# Editing a minibinder against a Streptomyces STAS domain-containing protein

The target is a STAS domain-containing protein from Streptomyces.

Target sequence: MTTIPPAGLLLTVSLTDEHTVCVSIEGDLDYDSSQQLLDETREQLSRHTGTRHLRLDCSRLVTCDSMGLATLLAVHRATDAAGVRLHLDGRPASLERILRLTGTLSHLTDPRSGAGSAVAKEQQDVPGGEHS

Starting binder: DIFDRFFKKIDKMMRKYDLNSHNEIIRRMLAFLKDWFEEYRLFMGDSVDKGKLLSFLELAKKDFRKYAKERGDIKNADVIEELLDDLEEIVRQ

Predicted structure:
């Protein structure tokens, strides 16, 4: 259950299996709505510590500006810290173009995200996905 | 390096607006830029792609101007745009 969307963003959460959380994104991801996505992500990672995949279904995303992009980077940092692989499913062409233009696509869609700590984990303690 | 100069500029502006007034738009935008550049610096590692960094700066300029104009906050839009122009100049050097 979500509160009334403040800026035309609607998030729908589902558990597709015991290790995968899917968050469907409808509408505009911008400055007014960015905190809603980040808060939802952190809540889901906290509630489901067995999660290995977070799938953001972007197929109904209408707009994503640079502030929305910053939020996706913050989401990626949160999932990576939790040992969770981030997926950006159904990316519309406009989102794909912005990710390519800014050079962030490979980072945000890295198939090793969440698990990529195996090689470079000496940089800091990774306390099993704690990030609250 | 480029990001150290970015953070110095951003931190200087954050101090200026934190002490003078509670301008929420400027404070939020400065925090957003700082967080983004932290993530982008970690992502880029040893090698900075100036073209992609400039592309992000242009996007941010357009989006912040639109956001501030929608709230009738033209003076704050000018302040942030000046910062972003300064950051673009740093990249082009």
């Amino acid at each position: 259950m979500t509160t009334i969307p403040p800026a035309g963003l609607l998030l729908t959460v589902s558990l597709t299996d015991e290790h995968t959380v899917c968050v469907s994104i409808e509408g505009d991801l911008d400055y007014d709505s960015s905190q809603q996505l980040l808060d939802e992500t952190r809540e889901q990672l906290s509630r489901h510590t067995g999660t290995r995949h977070l799938r953001l279904d972007c197929s109904r995303l209408v707009t994503c500006d640079s502030m929305g992009l910053a939020t996706l980077l913050a989401v990626h940092r949160a999932t990576d810290a939790a040992g969770v692989r981030l997926h950006l499913d159904g990316r519309p062409a406009s989102l794909e173009r912005i990710l390519r233009l800014t050079g962030t696509l490979s980072h945000l869609t890295d198939p090793r995200s969440g698990a990529g700590s195996a090689v470079a984990k000496e940089q800091q303690d990774v306390p099993g996905g704690e990030h609250s | 390096d480029i990001f150290d100069r970015f953070f110095k500029k951003i931190d200087k502006m954050m101090r200026k607006y934190d002490l003078n007034s509670h301008n929420e738009i400027i404070r939020r935008m400065l925090a957003f830029l700082k967080d983004w550049f932290e993530e982008y610096r970690l992502f880029m590692g040893d090698s900075v792609d100036k073209g992609k960094l400039l592309s992000f700066l242009e996007l941010a300029k357009k989006d912040f101007r639109k956001y501030a104009k929608e709230r009738g906050d033209i003076k704050n839009a000018d302040v942030i745009e000046e910062l972003l122009d300064d950051l673009e100049e740093i990249v082009r050097q």

Every structure and every effect on binding here is a computational prediction, not a measurement.

## Helix 3 and the edge of helix 2

Problem: Is changing the binder's Phe56 to Leu an upgrade?

Solution: No, the prediction is more of a sidegrade. On helix 3, Phe56 rests against the target's Leu69 and Thr102, while leucine keeps only Thr102. A smaller hydrophobic side chain seems sufficient. The starting design remains the parent, the best design so far and the basis for the next mutant.

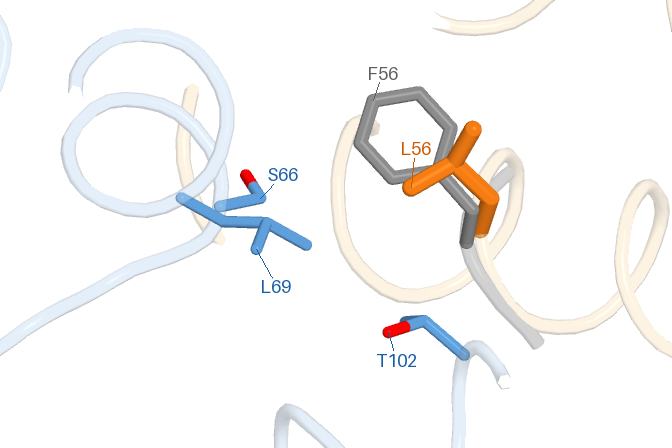
Phe56 to Leu near target Ser66, Leu69 and Thr102, with the old side chain gray, the new one orange and target residues blue. Each close-up shows one of several predicted models, with close polar atoms joined by dashes; some don't hold up in repeat predictions, and the text doesn't count them.

Problem: How should the Tyr67 to Arg mutant rank against the parent?

Solution: Level with it in predicted binding. Tyr67, on helix 3, touches target Tyr31, Asp32 and Met67. Arginine keeps Tyr31 and forms a salt bridge with Asp32 but gives up Met67, and binder Glu39 loses target Leu73. The gain and losses may cancel, and the parent stays.

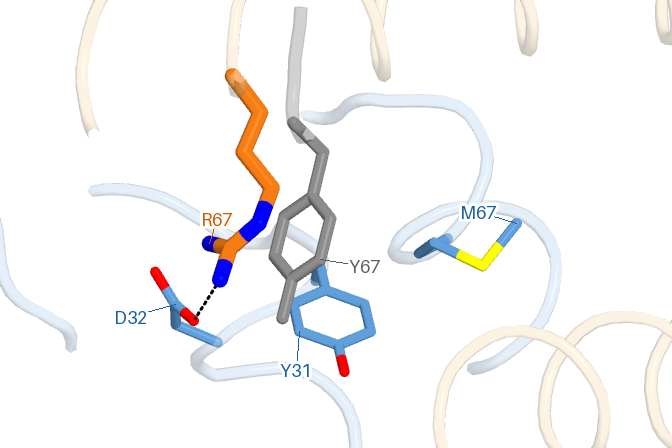
Tyr67 to Arg, with target Tyr31, Asp32 and Met67.

Problem: Does the Leu42 to Arg mutant bind more tightly or more loosely than the parent?

Solution: More tightly, by prediction, and the edit is carried forward. Leu42, on helix 2, has no consistent contact with the target. Arginine puts its positive charge near target Arg77, which would normally be unfavorable, so the contacts do not explain the gain.

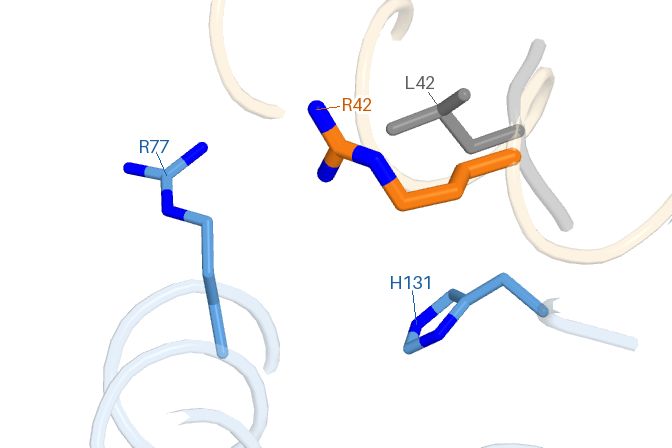
Leu42 to Arg, with target Arg77 and His131.

## Contacts around target Thr102 and Met67

Problem: In which direction does Lys52 to Thr push binding?

Solution: Downward, as modelled. In the parent, Lys52 on helix 3 lies against target Thr102 and Gly103 and hydrogen-bonds to the backbone of target Arg100. Threonine retains only Thr102, perhaps because it lacks lysine's reach and charge. Lys52 stays.

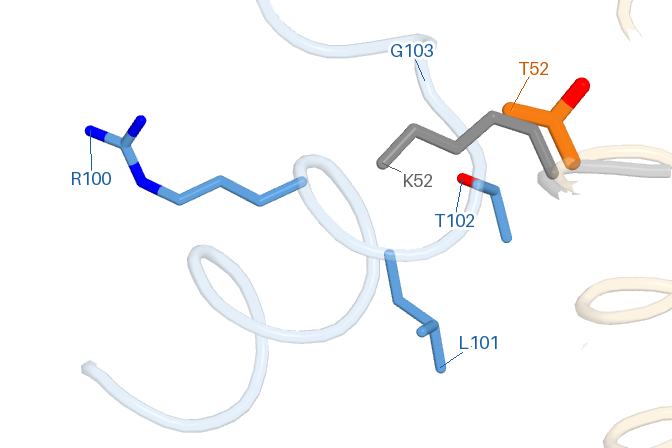
Lys52 to Thr, with target Arg100, Leu101, Thr102 and Gly103.

Problem: Should Phe32 to Asn be avoided?

Solution: Yes, predicted binding drops. From helix 2, the Phe32 ring meets target Tyr31, Ser34 and Met67, whereas asparagine reaches only Met67. A small polar amide is probably a poor substitute for a broad ring between aromatic and sulfur-containing side chains.

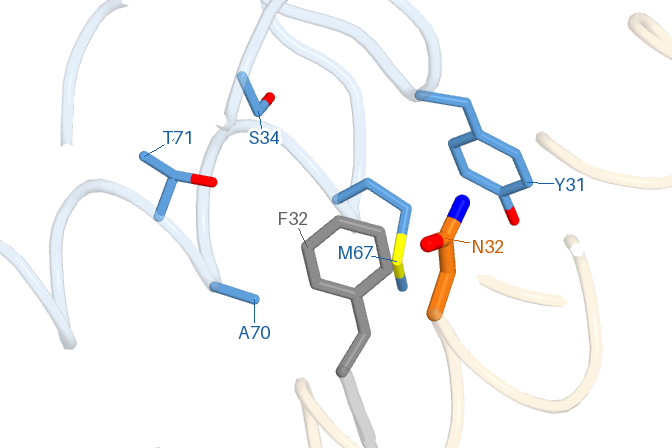
Phe32 to Asn, with target Tyr31, Ser34, Met67, Ala70 and Thr71.

Problem: Is Asp63 to Asn an upgrade?

Solution: No, it is a large predicted downgrade. Asp63, on helix 3, hydrogen-bonds to both the backbone and side chain of target Ser66, despite sitting near the negative target Asp65. Asparagine removes that charge conflict and still touches both residues, but the hydrogen bonds disappear. They appear to be worth much more than relief from the repulsion, and Asp63 stays.

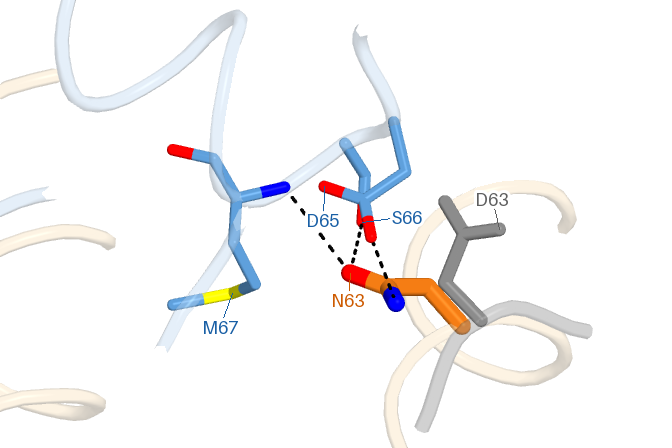
Asp63 to Asn, with target Asp65, Ser66 and Met67.

## Helix 2 opposite target His107 and Arg77

Problem: Where should the Phe43 to Glu mutant rank relative to the parent?

Solution: Below it in computed binding, so the edit is dropped. Both side chains touch target His107, but in the mutant, binder Phe32 loses target Met67. The cost may come from that distant loss, or from placing a charge where a nonpolar ring fits better.

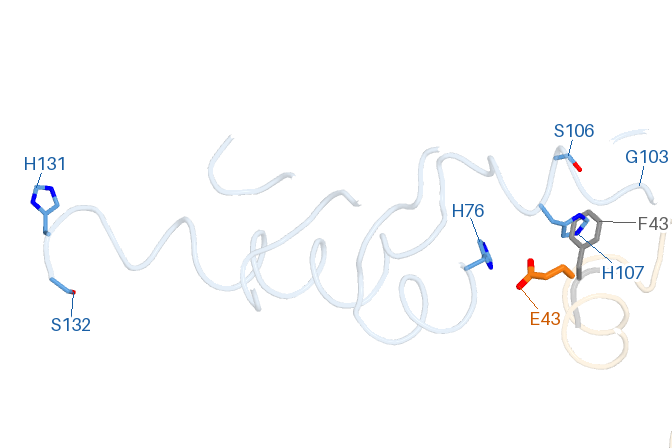
Phe43 to Glu, with target residues including His76, Gly103, Ser106 and His107.

Problem: Does Asp35 to Phe make binding tighter or looser?

Solution: Tighter, according to the prediction. Asp35, on helix 2, forms a salt bridge with target Arg77. Phenylalanine trades this for packing against target Leu73, Ala74 and Arg77. Covering that patch, where even arginine offers a nonpolar stem, plausibly repays more than a charge pair that competes with water. This mutant, carrying Phe35 and Arg42, becomes the parent.

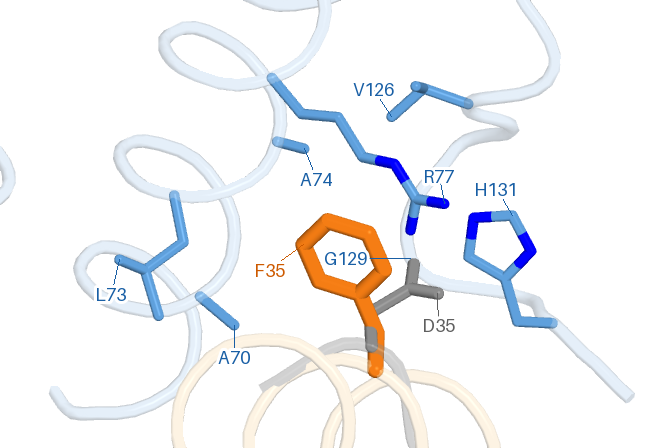
Asp35 to Phe, with target residues including Ala70, Leu73, Ala74 and Arg77.

## The patches at target Gly103 and Tyr31

Problem: Which way does Lys52 to Asn move binding?

Solution: Downward in the prediction, so lysine stays. In this parent, Lys52 contacts target Thr102 and Gly103. Asparagine keeps both and adds a hydrogen bond to the backbone of target Leu101. These contacts do not account for the drop, though asparagine, like threonine, is shorter than lysine and uncharged.

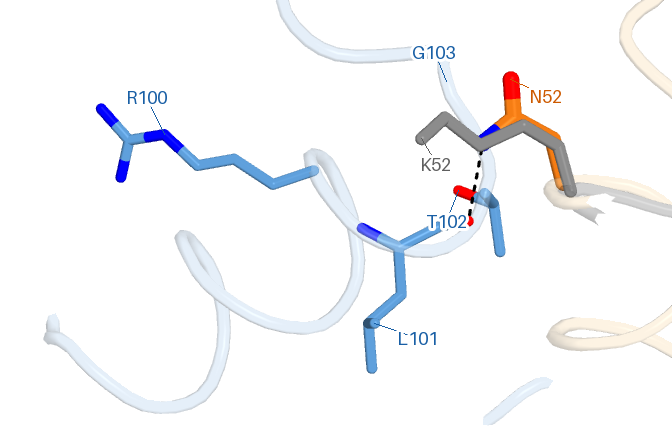
Lys52 to Asn, with target Arg100, Leu101, Thr102 and Gly103.

Problem: With Phe35 now in the binder, should Phe32 to Asn be avoided?

Solution: Yes, modelled binding falls again. Phe32 here touches target Tyr31, Met67 and Ala70, and asparagine loses Ala70. The binder also shifts: its Arg28 leaves target Tyr31, and its Phe35 exchanges target Leu73 for Met67 and Thr71. The ring at position 32 seems to help seat helix 2, a job the nearby Phe35 does not take over.

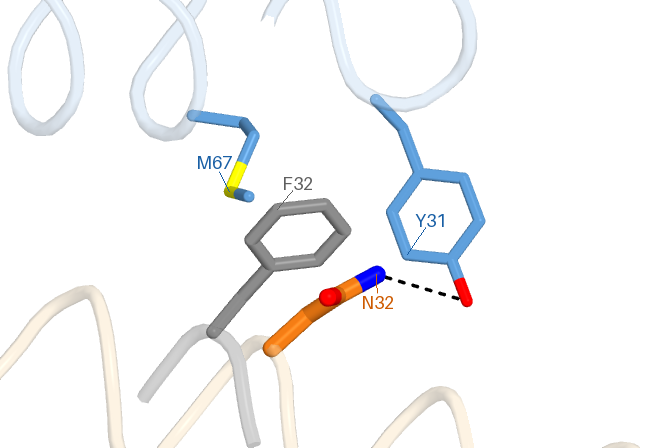
Phe32 to Asn, with target Tyr31 and Met67 and the old binder laid onto the new pose.

Problem: Is Lys52 to Trp an upgrade?

Solution: No, it is a computed downgrade and is not kept. Tryptophan preserves the contacts with target Thr102 and Gly103. Changes elsewhere are mixed: binder Ser55 gains a hydrogen bond to the target backbone, for example, while binder Arg28 loses one and binder Phe35 leaves target Leu73. With threonine, asparagine and tryptophan all falling short, lysine's charge or flexible length may be what matters.

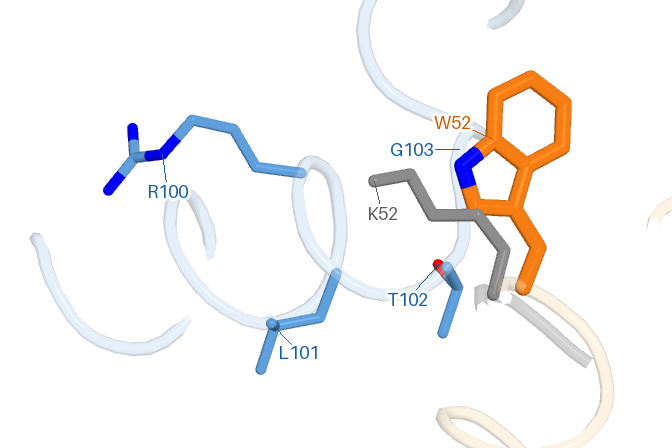
Lys52 to Trp, with target Arg100, Leu101, Thr102 and Gly103.

Problem: How should the Ser55 to Asn mutant rank against the parent?

Solution: Level in expected binding, leaving the parent unchanged. Ser55, on helix 3, sits against target Leu101. Asparagine holds that contact and adds a hydrogen bond to the same residue's backbone. Such a bond may bring little when both partners must give up water to form it.

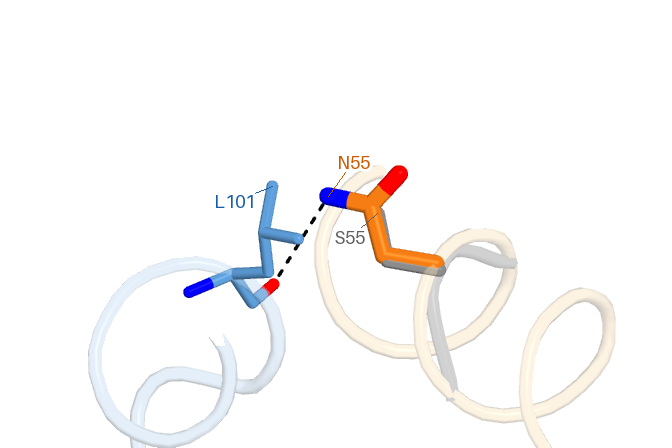
Ser55 to Asn, with target Leu101.

## The rim and center of the interface

Problem: Does the Lys34 to His mutant bind more tightly or more loosely?

Solution: Neither; it is predicted to bind about as well, and the parent stays. At this helix 2 position, neither lysine nor histidine makes lasting contact with the target, which probably explains the indifference.

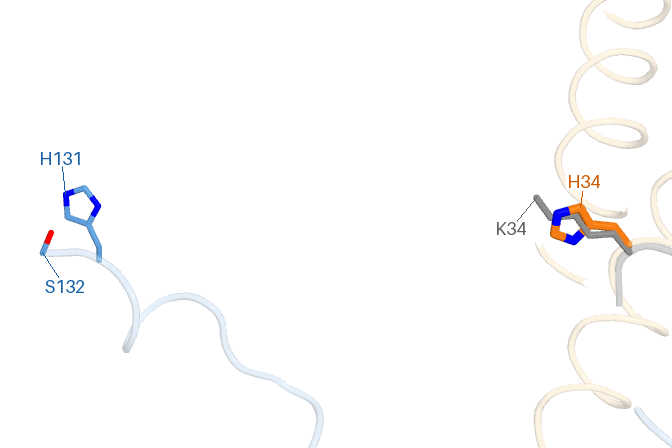
Lys34 to His, with target His131 and Ser132.

Problem: In which direction does Phe56 to His push binding?

Solution: Downward, as computed, so Phe56 remains. Histidine keeps the contacts with target Leu69 and Thr102 and hydrogen-bonds to the Thr102 backbone. However, the binder repositions, and among other changes its Phe35 and Trp36 both lose target Leu73. Since leucine is tolerated here in the starting design, nonpolar character seems more important than having a ring.

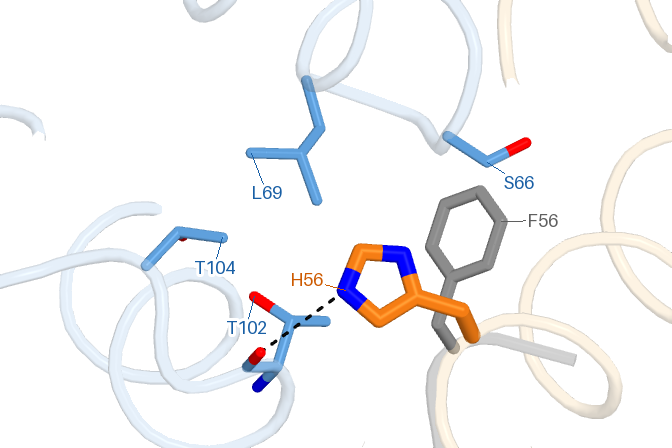
Phe56 to His, with target Ser66, Leu69, Thr102 and Thr104.

Problem: Should Ala31 to Glu be avoided?

Solution: Not necessarily; it is neutral in the prediction, though not carried forward. Neither side chain at this helix 2 position engages the target consistently. Binder Arg28 gains a hydrogen bond to target Tyr31, with no evident benefit.

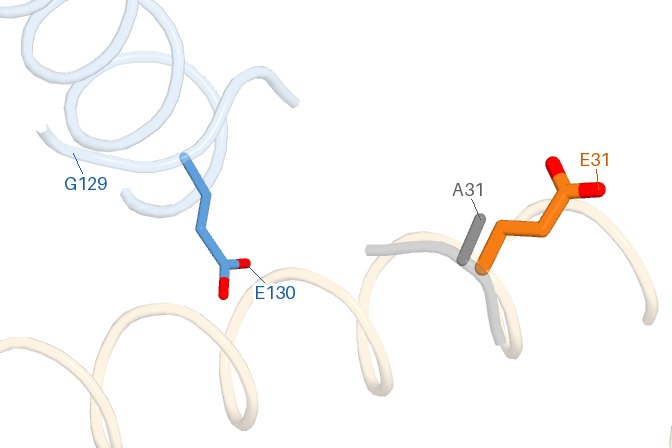
Ala31 to Glu, with target Gly129 and Glu130.

Problem: Is Leu59 to Asp an upgrade?

Solution: No, it is a severe predicted downgrade, and leucine stays. Leu59, on helix 3, only brushes target Ser66, Leu101 and Thr102. Aspartate forms a salt bridge with target Arg97, but binder Phe35 and Trp36 lose target Leu73, and binder Arg28 loses its bond to the backbone of target Tyr31. Partly burying a charge is probably costly here, and leucine may also support the binder's own packing.

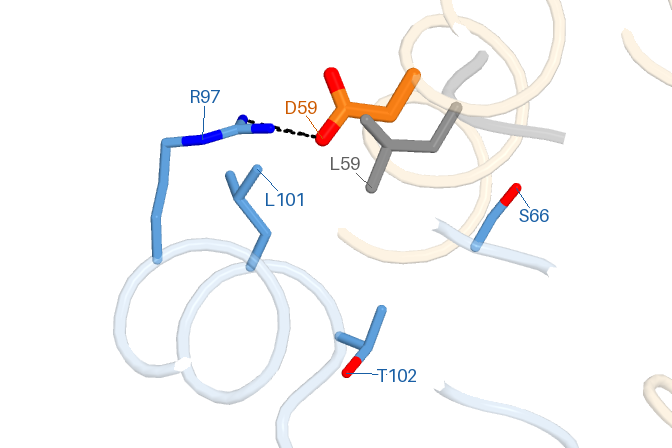
Leu59 to Asp, with target Ser66, Arg97, Leu101 and Thr102.

Problem: Where should the Ala31 to Leu mutant rank?

Solution: Level with the parent in modelled binding, so alanine remains. Like alanine and glutamate, leucine finds no stable partner on the target. This binder position appears to tolerate both charge and hydrophobic bulk.

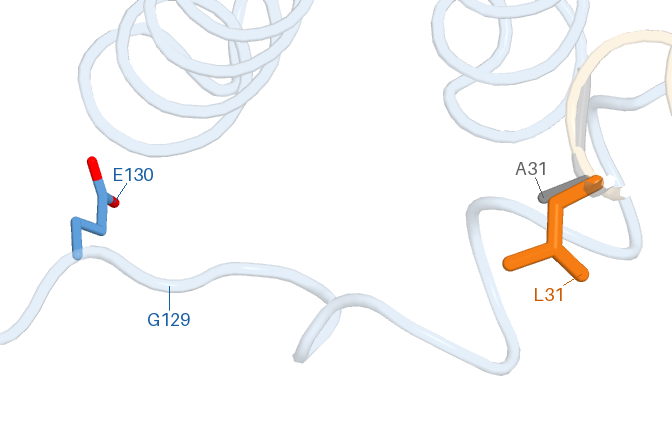
Ala31 to Leu, with target Gly129 and Glu130.

Problem: Does Ile25 to Tyr tighten or loosen binding?

Solution: Neither; expected binding is about the same, and the edit is not kept. Ile25, on helix 2, grazes target Tyr31, while tyrosine makes no persistent contact. Binder Arg28 gains a hydrogen bond to target Tyr31, and binder Met29 meets target Tyr31 and Met67, but these additions bring no clear advantage.

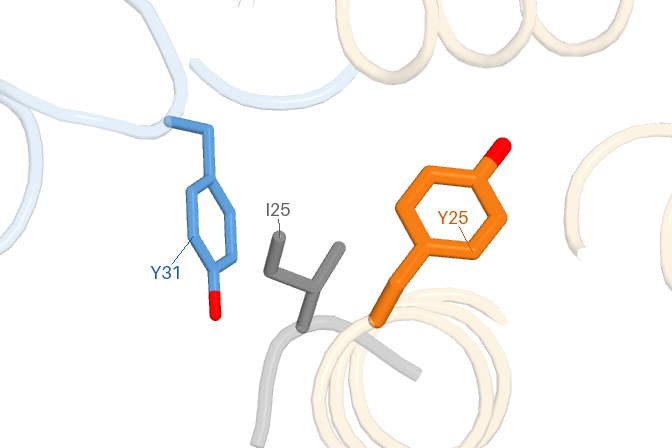
Ile25 to Tyr, with target Tyr31.

Problem: Which way does Phe43 to Thr move binding?

Solution: Downward, by prediction, so Phe43 stays. Its ring lies against target Thr104 and His107. Threonine touches target Leu73 and His107, and its backbone hydrogen-bonds to His107. The binder shifts and picks up other contacts, but its Phe35 loses Leu73 and its Arg28 loses the bond to the target Tyr31 backbone. Together with the glutamate mutant, this suggests a preference for a large nonpolar side chain.

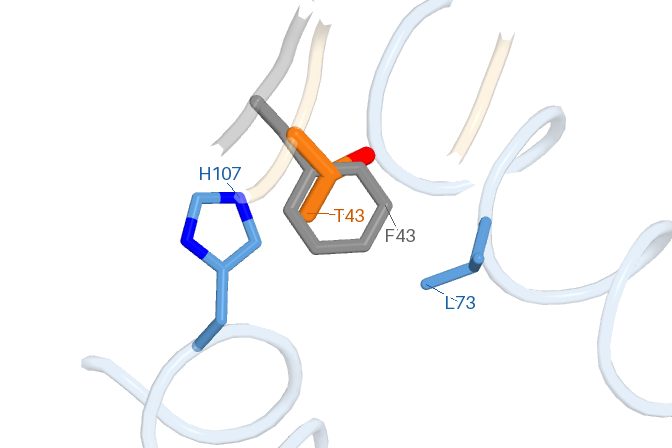
Phe43 to Thr, with target Leu73 and His107 and the old binder laid onto the new pose.

## What this target wants from a binder

The best design carries Leu42 to Arg and Asp35 to Phe. It is predicted to bind better than the starting design, and its interface is modelled with confidence.

Final binder: DIFDRFFKKIDKMMRKYDLNSHNEIIRRMLAFLKFWFEEYRRFMGDSVDKGKLLSFLELAKKDFRKYAKERGDIKNADVIEELLDDLEEIVRQ

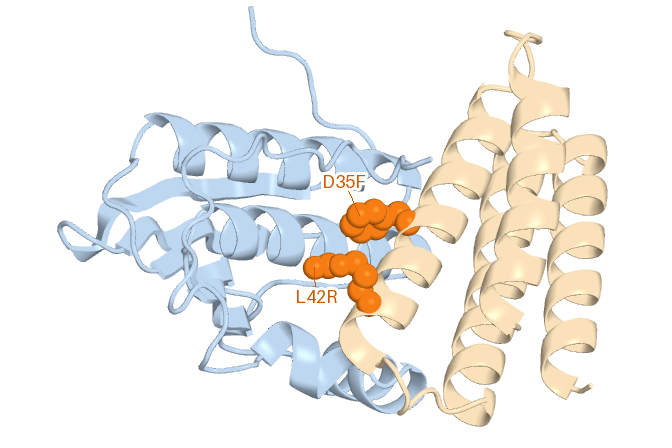
The final complex, with the target pale blue, the binder pale orange and side chains that differ from the start as orange spheres.

On binder helix 2, the predictions favor a stripe of aromatic side chains. Phe32 covers target Tyr31, Met67 and Ala70; Phe35 covers target Leu73, Ala74 and Arg77; and Phe43 meets target Thr104 and His107. Binder Trp36 adds packing and binder Glu39 pairs with target Arg77, though neither is tested by an edit. Arginine is favored over leucine at binder position 42 for reasons the contacts leave open.

On binder helix 3, the predictions favor Asp63 as a hydrogen-bond acceptor for target Ser66, a long, positive Lys52 beside target Thr102 and Gly103, and nonpolar side chains at positions 56 and 59. Elsewhere on the binder, positions 25, 31, 34, 55 and 67 accept the substitutions tried without clear gain or loss.

The edits most strongly disfavored are Asp63 to Asn and Leu59 to Asp. The predictions also argue against polar replacements for binder Phe32, Phe43 and Phe56, and against replacing Lys52. A new hydrogen bond or salt bridge is not enough to recommend an edit here, especially when existing hydrophobic packing is lost along with it.